The target is the damage-inducible protein DinB from Chloroflexota; the sequence used here may represent just one domain of it.

Target sequence: MEAFLNPEYFNRLYDYNYWAHRRVWDCVMELNPEEFETDLDYSIGSIRTQVIHTMGVEHWWITFLSEGILSFLDIEDYPNRTVIRDKWDEIEAYVRGYIQSLTPAELDREVKPPFWEDHERPVKVWEALLQVANHSTDHRAQTLAGLHRLGAPTVGQDSLDYISDETALCNS

Its site combines helices and loops, with a cluster of aromatic side chains and several polar, acidic stretches. The binder is a 69-residue helical minibinder.

Starting binder sequence: MSEYEEVLEEFQRLADRMRENGQISSHQEYQLFRQLLAERGLSLREFLESIQNSPDKEAKKFIRKYLLS

In silico complex, binder last:
Amino acid sequence: MEAFLNPEYFNRLYDYNYWAHRRVWDCVMELNPEEFETDLDYSIGSIRTQVIHTMGVEHWWITFLSEGILSFLDIEDYPNRTVIRDKWDEIEAYVRGYIQSLTPAELDREVKPPFWEDHERPVKVWEALLQVANHSTDHRAQTLAGLHRLGAPTVGQDSLDYISDETALCNS
Amino acid sequence: MSEYEEVLEEFQRLADRMRENGQISSHQEYQLFRQLLAERGLSLREFLESIQNSPDKEAKKFIRKYLLS
């Protein structure tokens, strides 16, 4: 069994992912509605579009891995942070459930989304899970840059800060 | 040709033209795509659901780019 097929690693990676998400989300909540919607002339535009995109990519990947179906979110359904937060809490619970159910065999399972070209090799579950977490980190960094450009407070997302916080919580 | 396939063809044509005249940013591509959907009253979800099983190589390439970036 390959060392990187360790379910405990992915449980920790995704706990970090949501820890980082919540820290950045607190900063997003400090924006006024106009700032939240402002097109920042970079990437996918506004902070609103950034967070909905991040949520939607997480959602479709995990739904595909878990249930074998494609399920997409529509930006038009998420007009404000209250609606986004409610949906993302629901998605987080779903994702954590899947992550908690992981086995080495599941991590090594191959999937092929229908929009892969015929010549492309299938993706392993562990590869997709790494892609989701990496994609989320990338978009959190873009969101932090956007917050800074808007003059809003930002926070760090260092994984070692997460490790320090997790250790404190476990010892309390 | 469906409305969704027309959007994809128009997007590709316009994006290619912009690249011939200089480098196009990912932001410009995103804005162009959103404008083409809006002109036709189409949502991103409906677009993706319509083309998700398309055998067309460009549709597959587009969905993959959007869902991975």

All structures and effects described here come from computation, not from experiment. Each step edits the current lead, meaning the best design so far, and every edit is to the binder.

Step 1 is Q52I, in binder helix 3, where the glutamine lies against target L70 and F72. Once Q52I is introduced, the design becomes a tighter binder in the prediction, and it is now the current lead. The isoleucine keeps both contacts and also reaches target F115, while binder R45 gains a salt bridge to target D74. A nonpolar side chain probably suits this greasy patch better than a polar amide does.

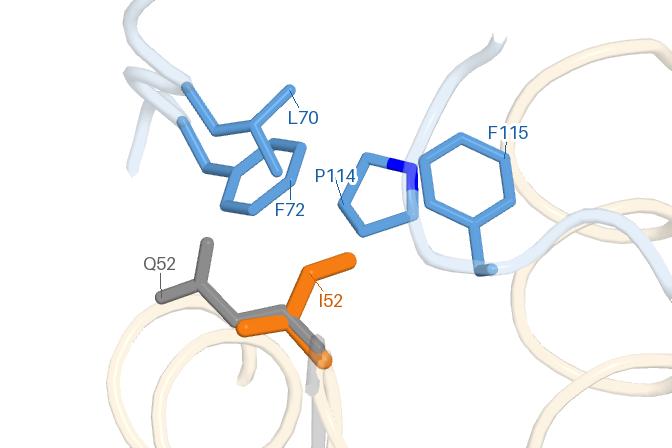
Q52I with target L70, F72, P114 and F115, showing the old side chain in gray, the new one in orange and target residues in blue. Here and below, any dashes link polar atoms that lie close in one sampled model; the text follows the consensus of the predictions, so the two can differ.

Step 2 is L67A, in helix 4. The leucine sits among target W60, F72 and F115. When it comes to this edit, predicted binding gets worse, so L67 stays. Alanine still touches W60 and F115 and makes a backbone hydrogen bond to W60, but it loses F72, and the bridge from binder R45 to target D74 disappears. A methyl group is likely too small to fill the space between these rings.

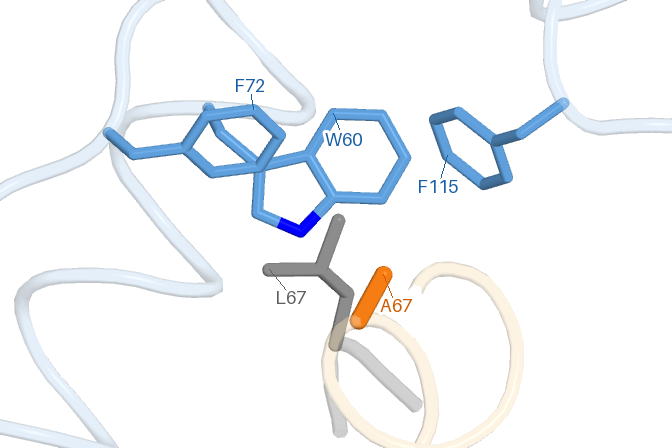
L67A with target W60, F72 and F115.

Step 3 is L44H+E49G, both in helix 3. Binder L44 only grazes target D74, and binder E49 only grazes target F72. With the pair in place, predicted affinity worsens, and neither edit is kept. The histidine brushes target D74 and I75, and the glycine has no lasting contact. Elsewhere, binder Q31 and R34 lose their links to target D39 and E76, respectively. Glycine may destabilize the helix, but the two edits are not tested separately.

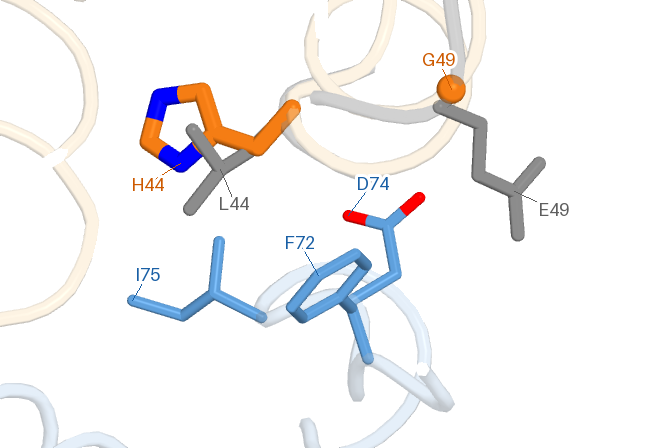
L44H+E49G with target F72, D74 and I75.

Step 4 is H27R+I63V. Binder H27, in helix 2, hydrogen-bonds to target D39 and the S43 backbone and rests against D41, Y42 and S43. Binder I63, in helix 4, touches target F115. The model suggests that the pair leaves affinity lower than before, so the current lead stands. Arginine trades the histidine's contacts for salt bridges to target D39 and D41, binder Q31 loses its bond to D39, and valine still touches F115. The cost could lie in accommodating the long arginine or in thinner packing by valine.

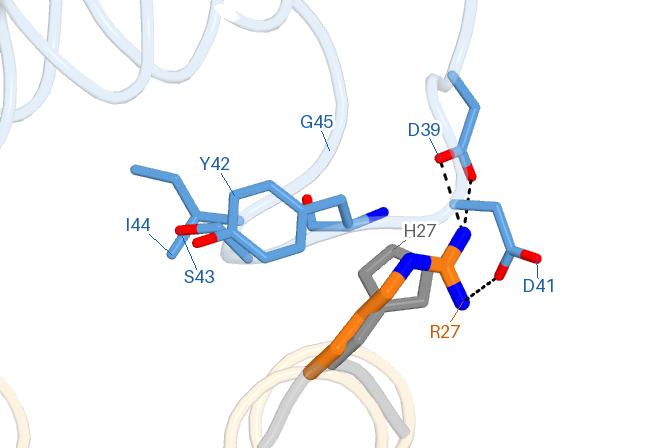
H27R with target D39, D41, Y42, S43, I44 and G45.

Step 5 is Y66F, in helix 4, where the tyrosine makes only glancing contact with target H53. Evaluated computationally, the edit neither helps nor hurts binding, and it is not carried forward. Phenylalanine meets H53 just as lightly, which suggests that the hydroxyl contributes little here.

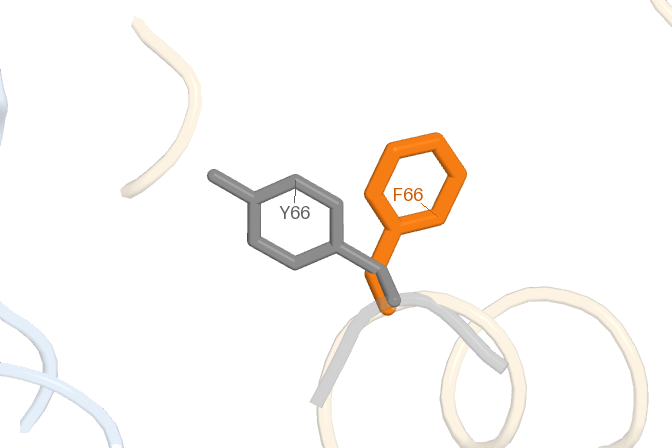
Y66F, with no target residue close enough to be drawn.

Step 6 is H27G, removing the side chain that engages the target loop at D39, D41, Y42 and S43. Predicted binding places H27G level with the current lead, which is retained. Glycine merely brushes S43, and the links from binder Q31 to target D39 and from binder R45 to target D74 are also lost. These contacts seem dispensable, perhaps because exposed polar groups interact nearly as well with water as with each other.

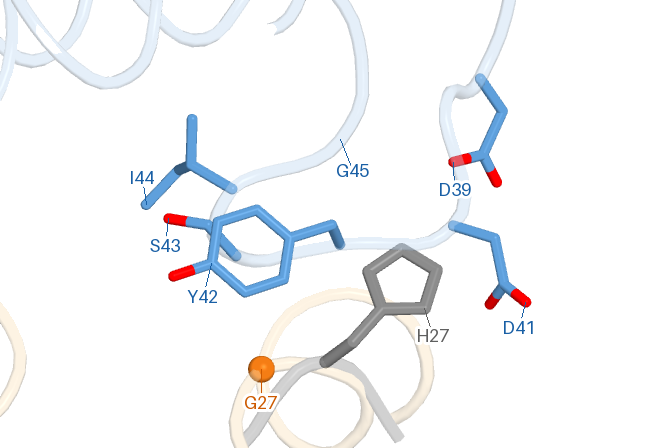
H27G with target D39, D41, Y42, S43, I44 and G45.

Step 7 is R64N+L67K, both in helix 4. Binder R64 lies along target F115 and W116 and forms a salt bridge with E120, while binder L67 contacts target W60, F72 and F115. Once these edits are introduced, the design is predicted to become a far weaker binder, and both are dropped. No reliable bound arrangement emerges, so new contacts cannot be described. Placing a lysine charge among aromatic rings is plausibly costly, as is giving up the arginine's reach.

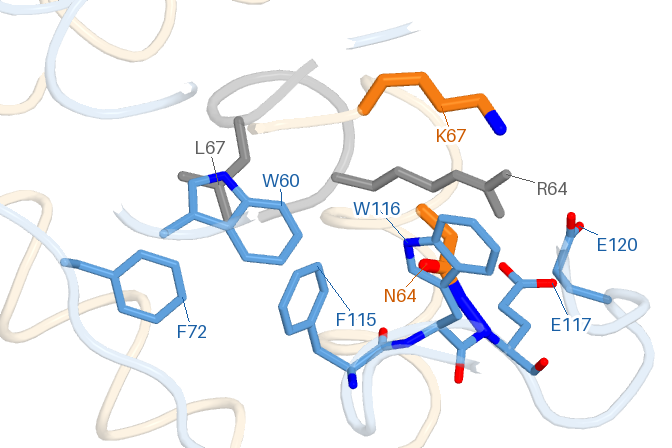
R64N+L67K with target W60, F72, F115, W116, E117 and E120.

Step 8 is S26R+Q28R, in helix 2. Binder S26 scarcely reaches target S43, and binder Q28 has no consistent partner. For this pair, modelled binding to the target gets better, and both edits enter the current lead. R26 now rests against target S43, R28 still has no consistent partner, and binder H27 loses its hydrogen bond to the S43 backbone. The contacts explain little. Added positive charge near the acidic loop carrying target D39 and D41 may help, though neither arginine can be credited alone.

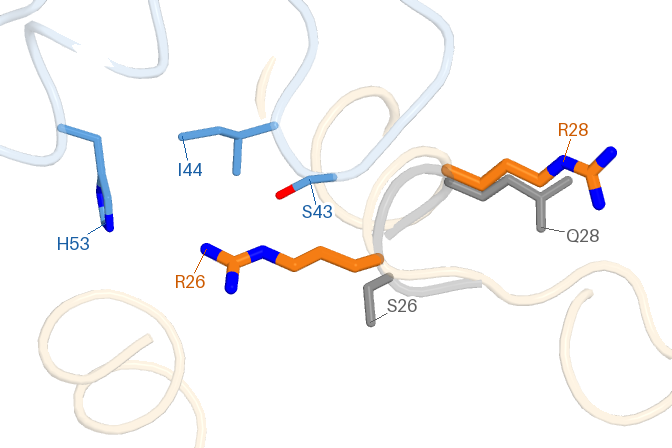
S26R+Q28R with target S43, I44 and H53.

Step 9 is K60R+R64T, in helix 4. Binder K60 touches target F115 and hydrogen-bonds to the W116 backbone; binder R64 engages target F115, W116 and E120. With these edits, computed affinity worsens sharply, and the current lead is unchanged. Both new residues touch F115, but their links to W116 and E120 are gone. Neighboring contacts shift too: binder L68 moves onto target W60, F72 and F115, while binder L67 leaves W60. Both pairs that replace R64 have fared very poorly, which points to its long, charged side chain without isolating it.

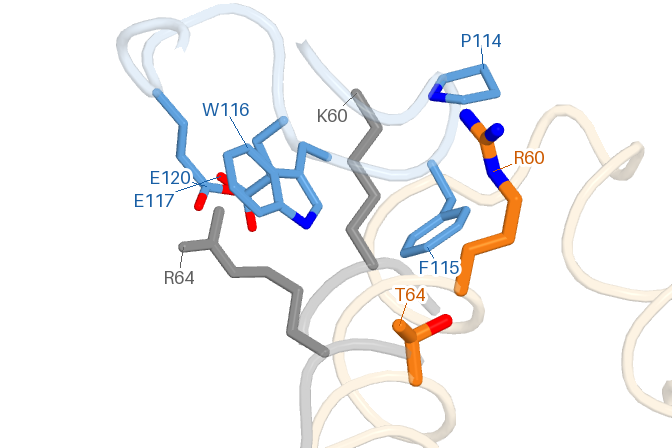
K60R+R64T with target P114, F115, W116, E117 and E120.

Step 10 is R34L, in helix 2, where the arginine forms a salt bridge with target E76. The model suggests that R34L leaves affinity far lower than before, so it is set aside. Leucine only skims target I75. Binder Q31, R45 and L68 also lose interactions with target D39, D74 and W116, respectively. Losses this widespread may mean that leucine changes how the binder sits, so the missing E76 bridge need not be the cause.

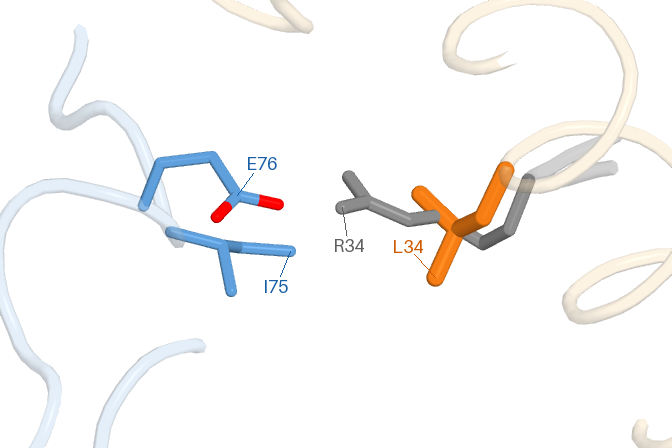
R34L with target I75 and E76.

Step 11 is L67I+S69K. Binder L67 occupies the cluster of target W60, F72 and F115, and the binder's terminal S69 hydrogen-bonds through its backbone to target H135 and H139. On evaluation, the pair greatly hurts predicted binding and is not kept. Isoleucine retains only F72, while the lysine keeps the backbone bonds and adds one to target H53. Contacts around binder positions 26 to 28 also rearrange. Isoleucine branches closer to the backbone than leucine and may fit the cluster poorly, although the lysine could contribute.

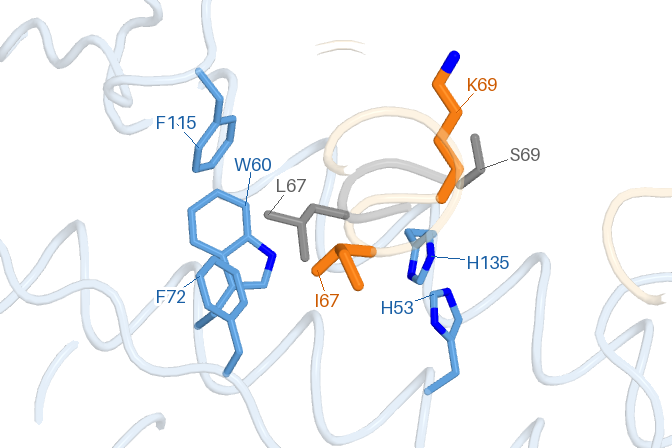
L67I+S69K with target H53, W60, F72, F115 and H135.

Step 12 is S69H, changing only that terminal serine, whose backbone bonds to target H135 and H139. The calculation places S69H level with the current lead, so serine remains. Histidine preserves those bonds and adds a backbone bond to target H53; binder L44 also gains contact with target I75, and binder K60 a salt bridge to target E117. Because position 69 binds through its main chain, its side chain may matter little.

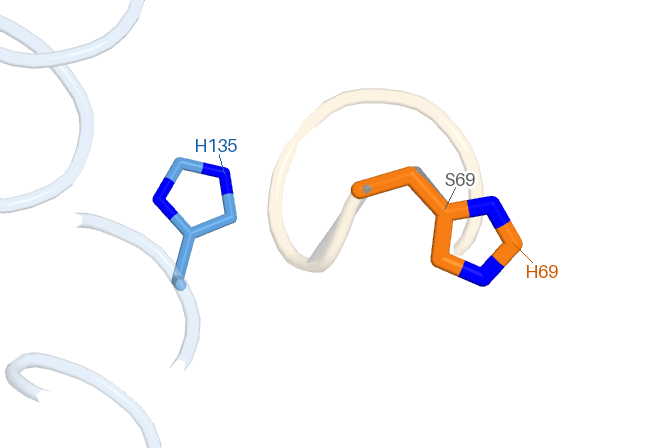
S69H with target H135.

Step 13 is Q31R, in helix 2, where the glutamine hydrogen-bonds to target D39. Once Q31R is introduced, the design is expected to bind more weakly, and Q31 stays. Arginine makes a salt bridge with D39, while contacts change at the other end of the interface, where binder L68 gains target W60 and loses W116. The local chemistry does not explain the decline, and it shows that a new salt bridge need not improve a design.

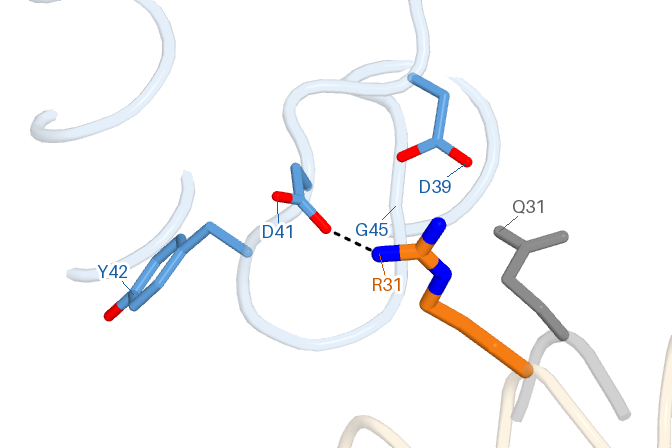
Q31R with target D39, D41, Y42 and G45.

Step 14 is I52V+L67W. Binder I52 contacts target L70, F72 and F115, and binder L67 contacts target W60, F72 and F115. When it comes to this pair, predicted binding gets worse, and the current lead holds. Valine keeps the same partners, but tryptophan touches only F72, with binder L68 picking up W60. The indole is probably too bulky for the leucine's place, though an effect of valine cannot be excluded.

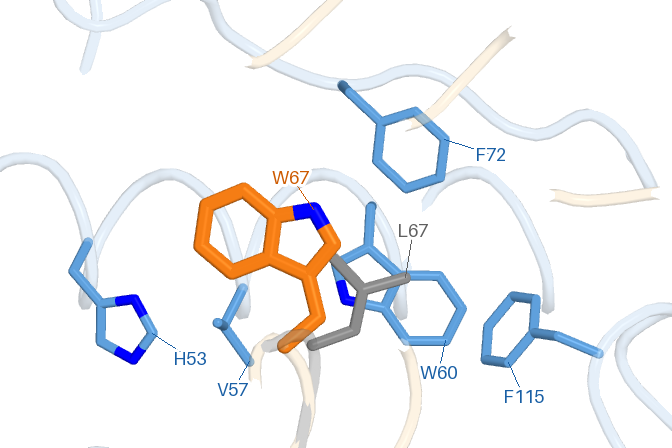
L67W with target H53, V57, W60, F72 and F115.

Step 15 is R34M+I52A. Binder R34 pairs with target E76, and binder I52 lies against target L70, F72 and F115. With both edits made, predicted affinity improves, and this design becomes the current lead. Methionine only brushes target I75, and alanine keeps only F72. New packing appears elsewhere, however: binder L44 on target I75, binder N53 on target P114, and binder Y66 on target H53. A smaller residue at 52 may let the helices settle differently, and flexible methionine may be tolerated where branched leucine is not. Neither edit is tested alone, so the gain belongs to the pair.

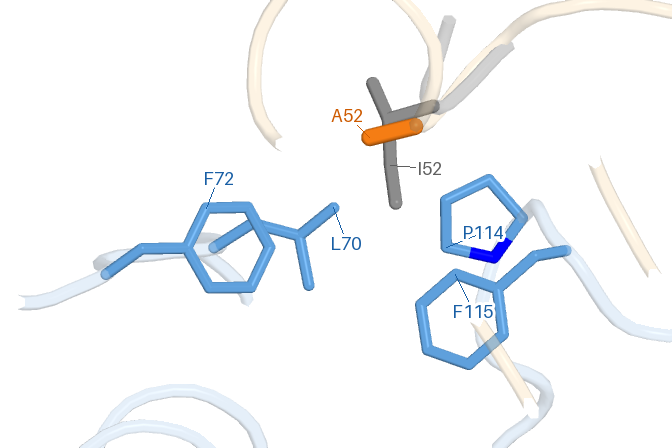
I52A with target L70, F72, P114 and F115.

The best design overall is the one from step 15, which carries S26R+Q28R+R34M+Q52A relative to the start. It is predicted to bind far better than the starting design, and its interface is modelled with confidence.

Final binder sequence: MSEYEEVLEEFQRLADRMRENGQISRHREYQLFMQLLAERGLSLREFLESIANSPDKEAKKFIRKYLLS

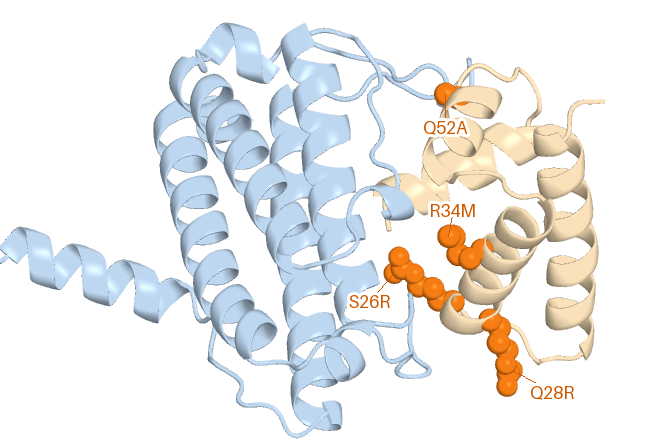
The whole final complex, with the target in pale blue, the binder in pale orange and the side chains that differ from the start as orange spheres.

For this target, the predictions chiefly favor well-fitted nonpolar packing against its W60, F72, F115 and W116. Binder position 67 does best as leucine: alanine is worse, as is every combination containing lysine, isoleucine or tryptophan there. They also favor keeping binder R64, which spans target F115 and W116 and pairs with E120, although that evidence comes from paired edits. Binder K60, I63 and L68 complete the helix 4 surface, while R45, L48 and E49 of helix 3 cover target F72. Position 52 appears to prefer a nonpolar side chain, with alanine sufficient alongside M34.

At the polar edge, the predictions favor arginines at binder positions 26 and 28 together, and they tolerate H27G, Y66F and S69H individually. They argue against R34L, Q31R and the pairs L44H+E49G and H27R+I63V. Above all, they favor preserving the fit to the target's aromatic cluster over adding salt bridges to its acidic loop.